Shaping a nanobody to an archaeal winged helix-turn-helix regulator

A lone arginine, set in a strand among mostly nonpolar neighbors, stood out in the site considered here. The target was a winged helix-turn-helix transcriptional regulator from Archaea, possibly just one domain of it, and the binder was a nanobody of 125 residues.

Target sequence: MSSFSGLPKFVTSSEVRRKLLGHLAKEAMTPTELASIEKKHISHVSRALAELKAQGLVEPVFAQSREKYYRATHHGLSLYQSVLNSPK

Starting nanobody: QVQLVESGGGSVQAGGSLRLSCAASGSISSIDAMGWFRQAPGKEREGVAALNTRSGSTYYADSVKGRFTVSLDNAKNTVYLQMNSLKPEDTALYYCAASRIYSFRRLRYKDYDYWGQGTQVTVSA

Here is the predicted structure of the unmutated complex.
């Protein structure tokens, strides 16, 4: 059971959502990079990214190379730090 | 727009140290990454170190790990590169760079949007 409001449970109840948010809190990554690191099919990553974006936790951003990256929003970073960085 | 101005380059004997500075100005609130790159004559530009301006996380090329340290002074909007135990192979024109993203690839120069003019570092045997 989540020890926080419903939004932290939205993240912690899905391994894919939780892990993707954790990566994106540290660095910007493309869906292909996320799929490779998590060893998941690109469709699972894309669905989880869409779910996270819908909640304002991640956002797309374009680099000079025209590649579409995602990164955690300020809200997503705060949520990750407060929920997933439990004391100890 | 973001302007980057490097300083601190010079000549030093092998084993010596130098500290490079990169002062950033302009629309710097949009910058998630700052990094150092270098280019020796006849060689391709290569990444040296990167810093995530939001988290403070750092990343280093294998060739400089343990010898170089990148850091940020938020009050001065200045990134530093402390270079210790310098080798002749470190001789290059050193560039400061900035990006709107802190990319997973960290040291891929094509991901960096803004560049300084460069400062020369020469390490003699």
């Amino acid at each position: 059971m989540s020890s926080f409001s419903g939004l932290p449970k939205f993240v912690t109840s899905s391994e894919v959502r939780r892990k993707l948010l954790g990566h994106l809190a540290k660095e910007a990554m493309t869906p292909t990079e996320l799929a490779s690191i998590e060893k998941k099919h690109i469709s699972h990553v894309s669905r989880a990214l869409a779910e996270l974006k819908a909640q304002g936790l991640v956002e797309p951003v374009f680099a000079q190379s025209r590649e579409k990256y995602y990164r955690a929003t300020h809200h997503g970073l705060s949520l990750y730090q407060s929920v997933l960085n439990s004391p100890k | 727009q973001v302007q980057l101005v490097e300083s601190g380059g010079g000549s030093v004997q092998a084993g010596g140290s130098l500290r490079l500075s990169c002062a950033a100005s302009g629309s710097i609130s949009s910058i998630d990454a700052m990094g150092w790159f270098r280019q020796a004559p006849g060689k391709e530009r290569e990444g040296v170190a990167a810093l995530n301006t939001r988290s403070g996380s750092t990343y280093y090329a294998d060739s400089v790990k343990g010898r170089f340290t990148v850091s940020l002074d938020n009050a001065k909007n200045t990134v530093y590169l402390q270079m210790n135990s310098l080798k002749p192979e470190d001789t290059a024109l050193y560039y400061c760079a900035a990006s709107r993203i802190y990319s997973f690839r960290r040291l891929r120069y094509k991901d960096y949007d803004y560049w300084g003019q460069g400062t020369q570092v020469t390490v003699s045997a």

Every structure and binding outcome below came from computation, and none was measured. Residues are numbered sequentially along each chain, without an antibody numbering scheme. Each design was made from and compared with the parent sequence, meaning the best so far. Replacements were always in the binder, whose starting sequence had no reliable pose on the target.

1. The R54S/R105Y variant seemed, by prediction, to bind less strongly than the parent sequence. It exchanged arginines in CDR2 and CDR3 for uncharged side chains. Neither version could be placed reliably on the target, so no contacts explained the decline.

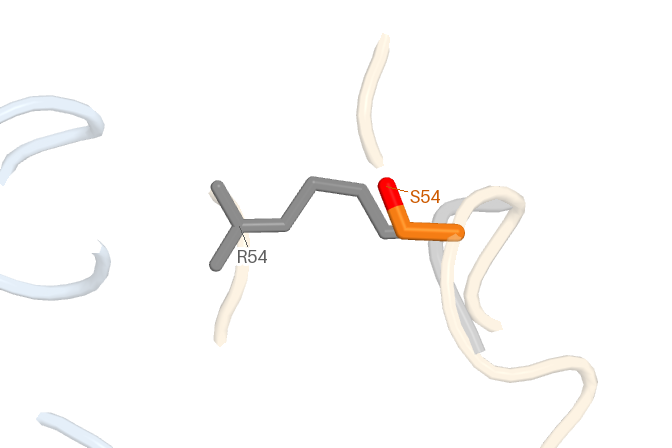
R54S, with the old binder laid onto the new pose and no target residue near enough to draw; close-ups show old side chains in gray, new ones in orange and target residues in blue. These views use one predicted model apiece and draw its polar contacts as dashes; the text goes by what most predictions agree on, which may be fewer bonds.

2. D113G, set against the parent sequence, gave a stronger predicted binder and was carried forward. The binder now took up a defined pose, with G113 in CDR3 just brushing target Q64. So faint a contact hardly explained the gain. Glycine may have let the loop settle differently in this sequence.

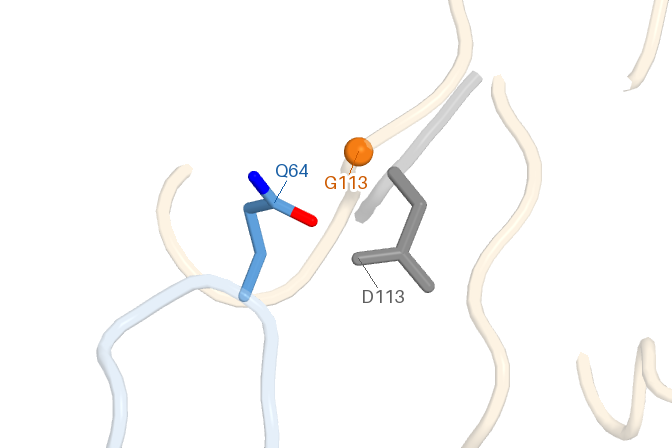
D113G beside target Q64.

3. Once R100N was made, the modelled grip was about as tight as before, and the parent sequence stayed. Both side chains at this CDR3 position hydrogen-bonded to the backbone of target F62, while the main chain bonded to target R71. Binder D111 lost a hydrogen bond to target Y69. Apparently a small amide could do the work of arginine here, with no need for its charge.

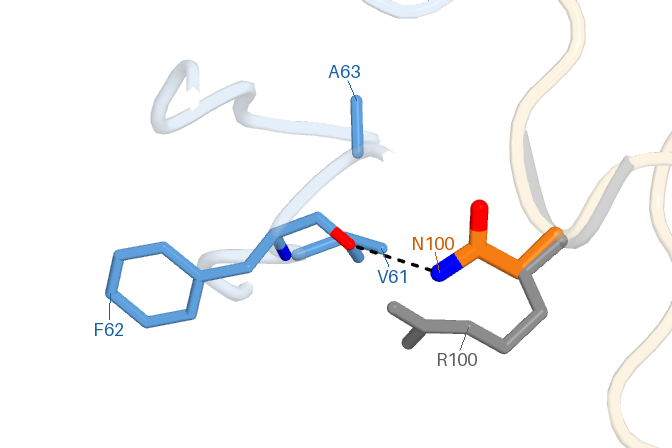
R100N with target V61, F62 and A63.

4. The binder with I101W was expected to bind far less avidly than the parent sequence. I101 in CDR3 had nestled against target A28, V61, A63 and Y69, and with tryptophan no dependable pose remained. This hydrophobic patch probably had room for a branched aliphatic side chain but not for a bulky double ring.

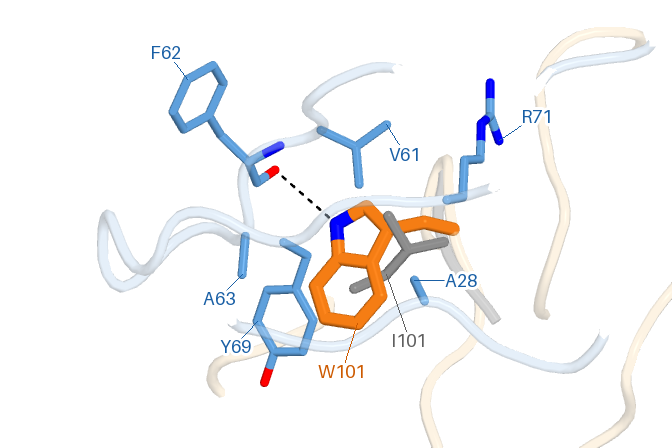
I101W among target A28, V61, A63 and Y69.

5. The predicted effect of S55T/R100N on binding was favorable, and the pair entered the parent sequence. S55 in CDR2 had made no lasting contact, whereas T55 grazed target A25. N100 kept its bonds to target F62 and R71, and binder D111 again lost target Y69. Since R100N alone had been neutral, the gain pointed to T55, whose extra methyl group perhaps suited the nonpolar helix surface.

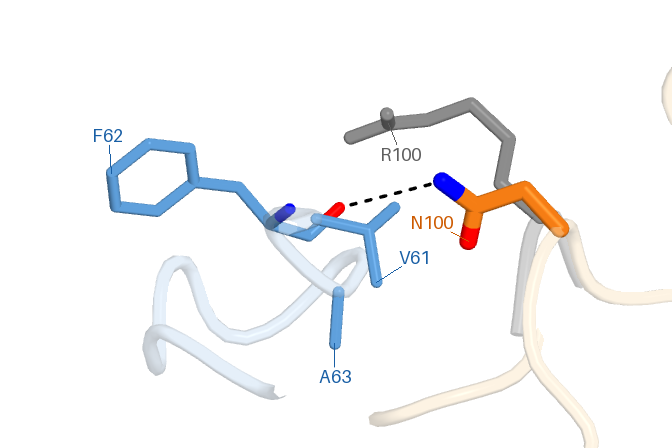
R100N, one of the two replacements, with target V61, F62 and A63.

6. The R106M/G113N variant appeared in the model to bind far less strongly than the parent sequence. In CDR3, R106 had formed a salt bridge with target E27 and G113 had lightly touched target Q64. The variant could not be placed with confidence. Losing the charge pair was a plausible cause, but the two replacements could not be separated.

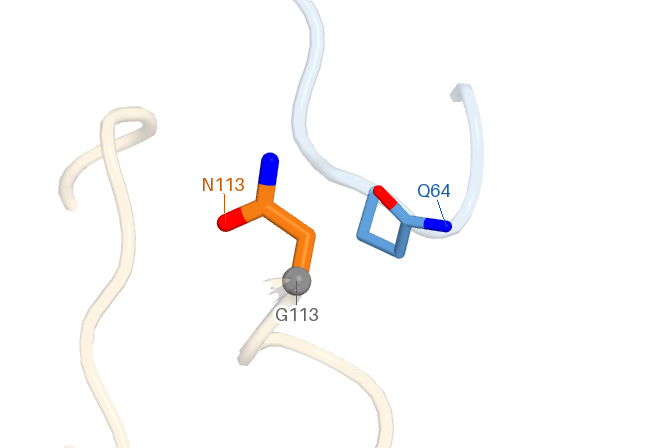
G113N near target Q64, with the variant laid onto the earlier pose.

7. Compared with the parent sequence, K110S/Y112N was a weaker predicted binder. In CDR3, K110 had shared a backbone hydrogen bond with target S65, and S110 made no stable contact. N112 bonded to the S65 backbone instead, giving up the tyrosine's light touch on target Q64. Binder F104 and R105 gained polar contacts with target E27, but binder N52, N100 and I101 lost contacts with target K26, R71 and A28, respectively. The interface seemed to have shifted at a net cost.

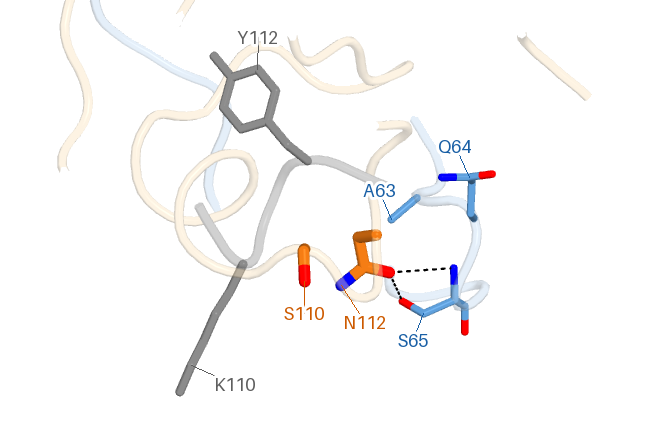
K110S/Y112N with target A63, Q64 and S65, the old binder laid onto the new pose.

8. With Y102K in place, the binder was predicted to grip far more loosely than the parent sequence. Y102 in CDR3 had lain against target E27 and shared a backbone hydrogen bond with target A28. Lysine might have paired with the glutamate, yet it yielded no reliable pose. The flat ring probably mattered more than an opposite charge.

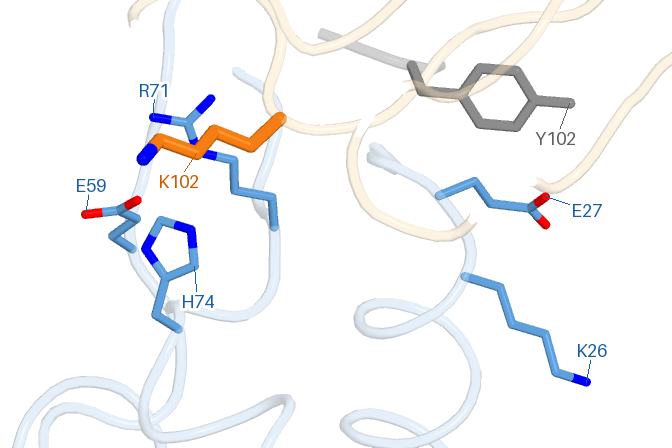
Y102K near target K26, E27 and R71, with the variant laid onto the earlier pose.

9. The binder carrying Y102H was computed to bind less avidly than the parent sequence. Histidine retained both the packing on target E27 and the backbone bond with target A28, so the contacts did not explain the loss. Together with the lysine result, this suggested that a ring preserved the arrangement and that the larger tyrosine ring served better.

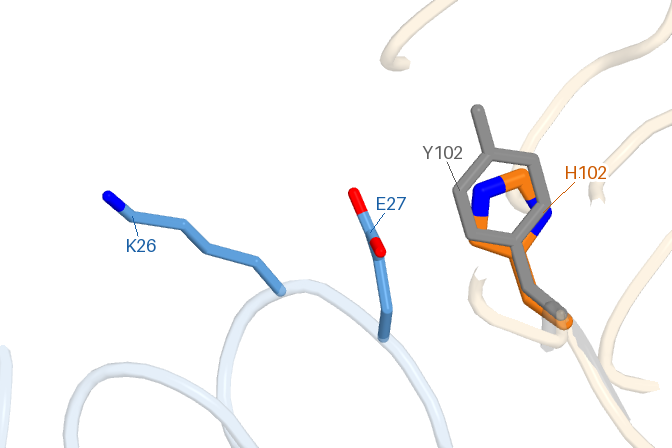
Y102H with target K26 and E27.

10. The modelled effect of N100S/R105L was strongly unfavorable. N100 had bonded to target F62 and R71, and R105 had formed a salt bridge with target E33. No trustworthy pose survived. Serine may have been too short to reach the F62 backbone, and leucine could not pair with a glutamate, so either might have been responsible.

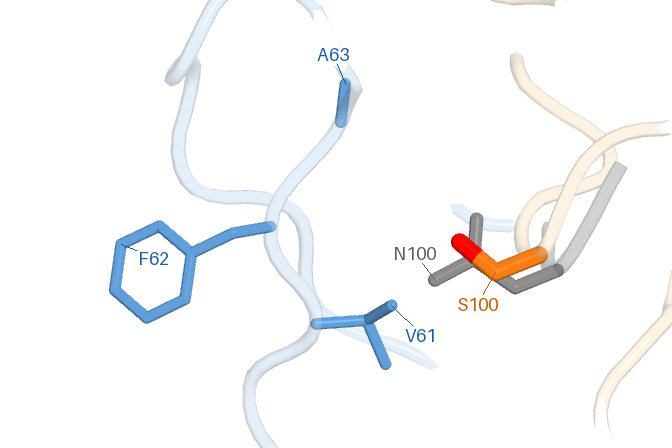
N100S with target V61, F62 and A63.

11. By prediction, the D32H variant bound far less strongly than the parent sequence. D32 in CDR1 had made a salt bridge with target R71, and with histidine the binder had no settled pose. This single replacement suggested that the target arginine needed a compact, negatively charged partner.

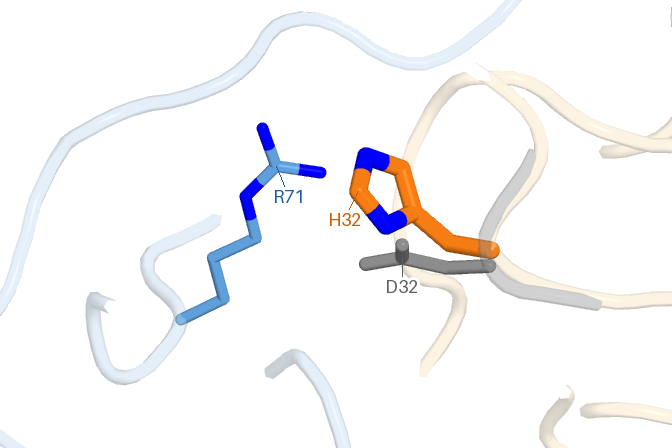
D32H near target R71, with the variant laid onto the earlier pose.

12. R54W/N100I, set beside the parent sequence, was a far weaker predicted binder. R54 had hydrogen-bonded to the backbone of target A72, despite lying near the like charge of target R71. N100 had bonded to target F62 and R71. The variant lacked a reliable pose, perhaps because large hydrophobic groups had displaced polar ones facing exposed backbone, though neither replacement was tested alone.

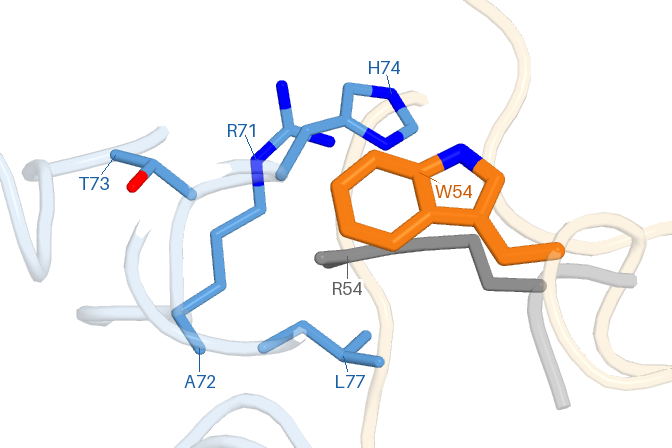
R54W with target R71, A72, H74 and L77.

13. Once F104T/L107R was made in CDR3, the modelled grip tightened, and this design became the parent sequence. F104 had packed against target E27, M29, E33 and I37, with a backbone bond to target A28. T104 concentrated on E27, packing against it and hydrogen-bonding through both side chain and backbone. Neither L107 nor R107 held a steady contact.
Elsewhere, binder D32 gained packing on target R71, and binder R106 traded target E27 for a salt bridge with target E67 and a hydrogen bond to target Y69. Binder N100 lost its bond to R71, and binder R105 its bridge to target E33. A small hydroxyl side chain plausibly suited E27, but the credit belonged to the pair.

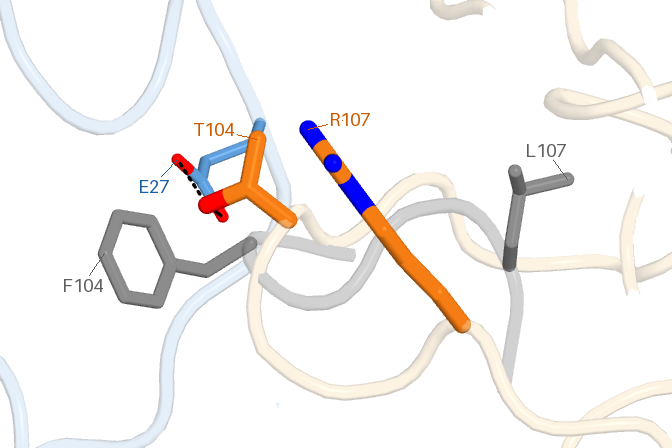
F104T/L107R with target E27, the old binder laid onto the new pose.

14. The binder with R54M/N100Q was expected to bind far less avidly than the parent sequence. M54 packed against target H74 and L77 but gave up the hydrogen bond to the backbone of target A72. Q100 made a main-chain bond to target R71 but lost the bond to the backbone of target F62. The new contacts apparently could not make up for those two hydrogen bonds.

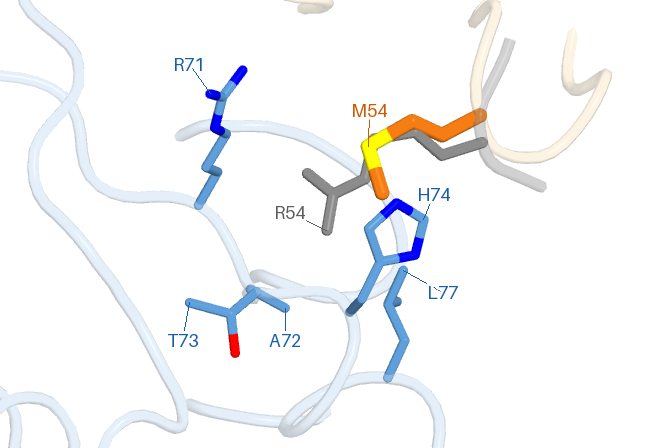
R54M with target R71, A72, H74 and L77.

15. The computed effect of D32N/R54A on binding was heavily unfavorable. D32 had packed against target R71 and paired with its charge, while R54 had bonded to the backbone of target A72. No dependable pose remained. Asparagine kept the shape of aspartate without the charge, which fitted a need for the salt bridge, although the loss of R54 could also have accounted for the result.

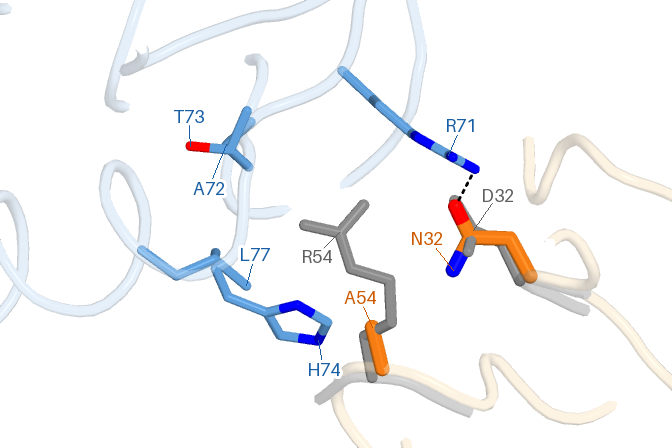
D32N/R54A with target R71, A72, H74 and L77.

16. The Y112W variant seemed in the model to bind more strongly than the parent sequence, and it was kept. Y112 had by then no persistent target contact, and W112 only skimmed target Q64. The larger ring may have helped at the rim of the interface or supported CDR3, but the contact alone explained little.

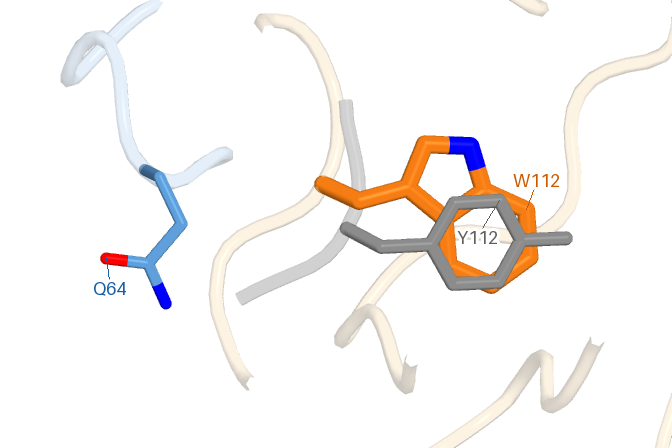
Y112W beside target Q64.

17. Against the parent sequence, D32V/Y102R was a much weaker predicted binder. It removed both the acid paired with target R71 and the ring lying on target E27, and the binder could no longer be placed reliably. Neither share of the loss was isolated, but the result agreed with the earlier single replacements at both positions.

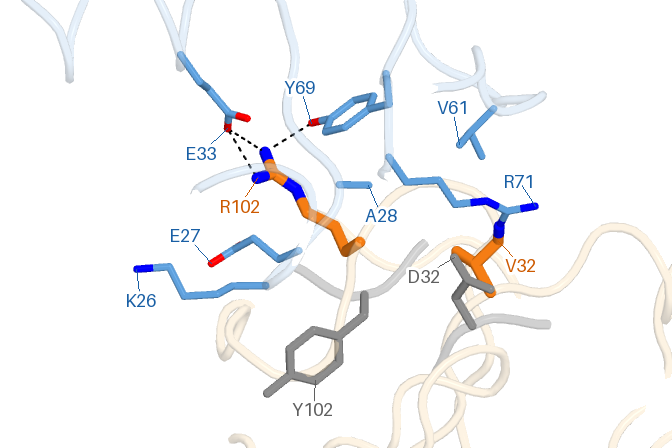
D32V/Y102R with target E27, A28, Y69 and R71.

18. After Y114W, the binder was predicted to grip about as tightly as the parent sequence, which was retained. Y114, at the end of CDR3, had only grazed target Q64, and W114 made no lasting contact. This position probably lay too far out for ring size to matter.

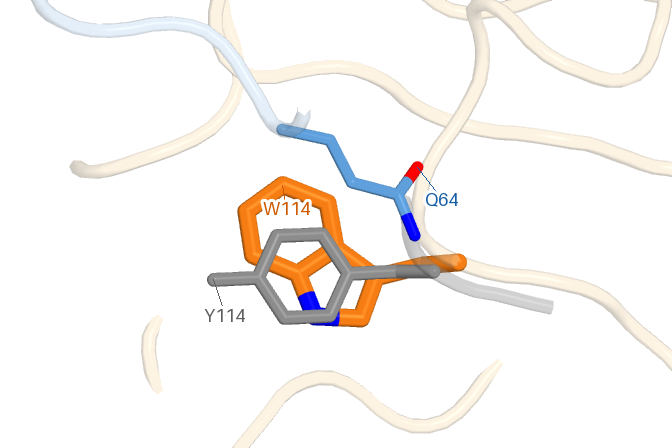
Y114W near target Q64.

19. The binder with G113D was expected to bind more avidly than the parent sequence, and the replacement was adopted. The restored aspartate packed against target Q64, which glycine had barely reached. Binder I101 lost its packing on target A28, and binder R106 lost salt bridges with target E33 and E67. Since the opposite replacement had helped in design 2, the preference here apparently depended on the rest of the binder.

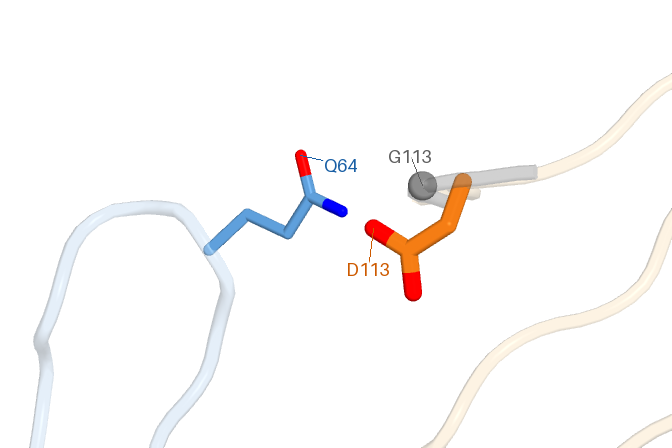
G113D beside target Q64.

Design 19 was the best overall, with a confidently modelled interface and far stronger predicted binding than the starting nanobody. It differed from the start by S55T/R100N/F104T/L107R/Y112W.

Final sequence: QVQLVESGGGSVQAGGSLRLSCAASGSISSIDAMGWFRQAPGKEREGVAALNTRTGSTYYADSVKGRFTVSLDNAKNTVYLQMNSLKPEDTALYYCAASNIYSTRRRRYKDWDYWGQGTQVTVSA

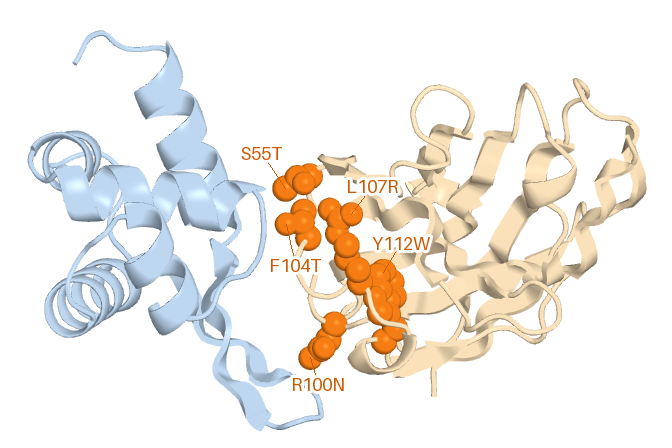
The whole final complex, with the target in pale blue, the binder in pale orange and side chains that differ from the start as orange spheres.

The predictions favored an interface carried by CDR3 and supported by the other two loops. The clearest preferences were an aspartate at binder position 32 to pair with target R71, an isoleucine at 101 to fit target V61, A63 and Y69, and a tyrosine at 102 to lie on target E27 and bond with the A28 backbone. Exposed target backbone was met by polar side chains, with binder N52 reaching K26, R54 reaching A72 and N100 reaching F62. Arginine had also served at position 100.

Around this core, the best model placed binder T104 and R105 at target E27, with R105 also against target E33, binder R106 on target Y69 and binder T55 on target L77. Near target Q64, the predictions favored tryptophan at 112 and, in the final context, aspartate at 113.

They disfavored removing the acid at 32, crowding position 101 with tryptophan, and exchanging the tyrosine at 102 for a basic chain or a smaller ring. Every design that replaced R54, R105 or R106, or put anything but arginine or asparagine at 100, also had weaker predicted binding, though each carried a second replacement that left the cause uncertain.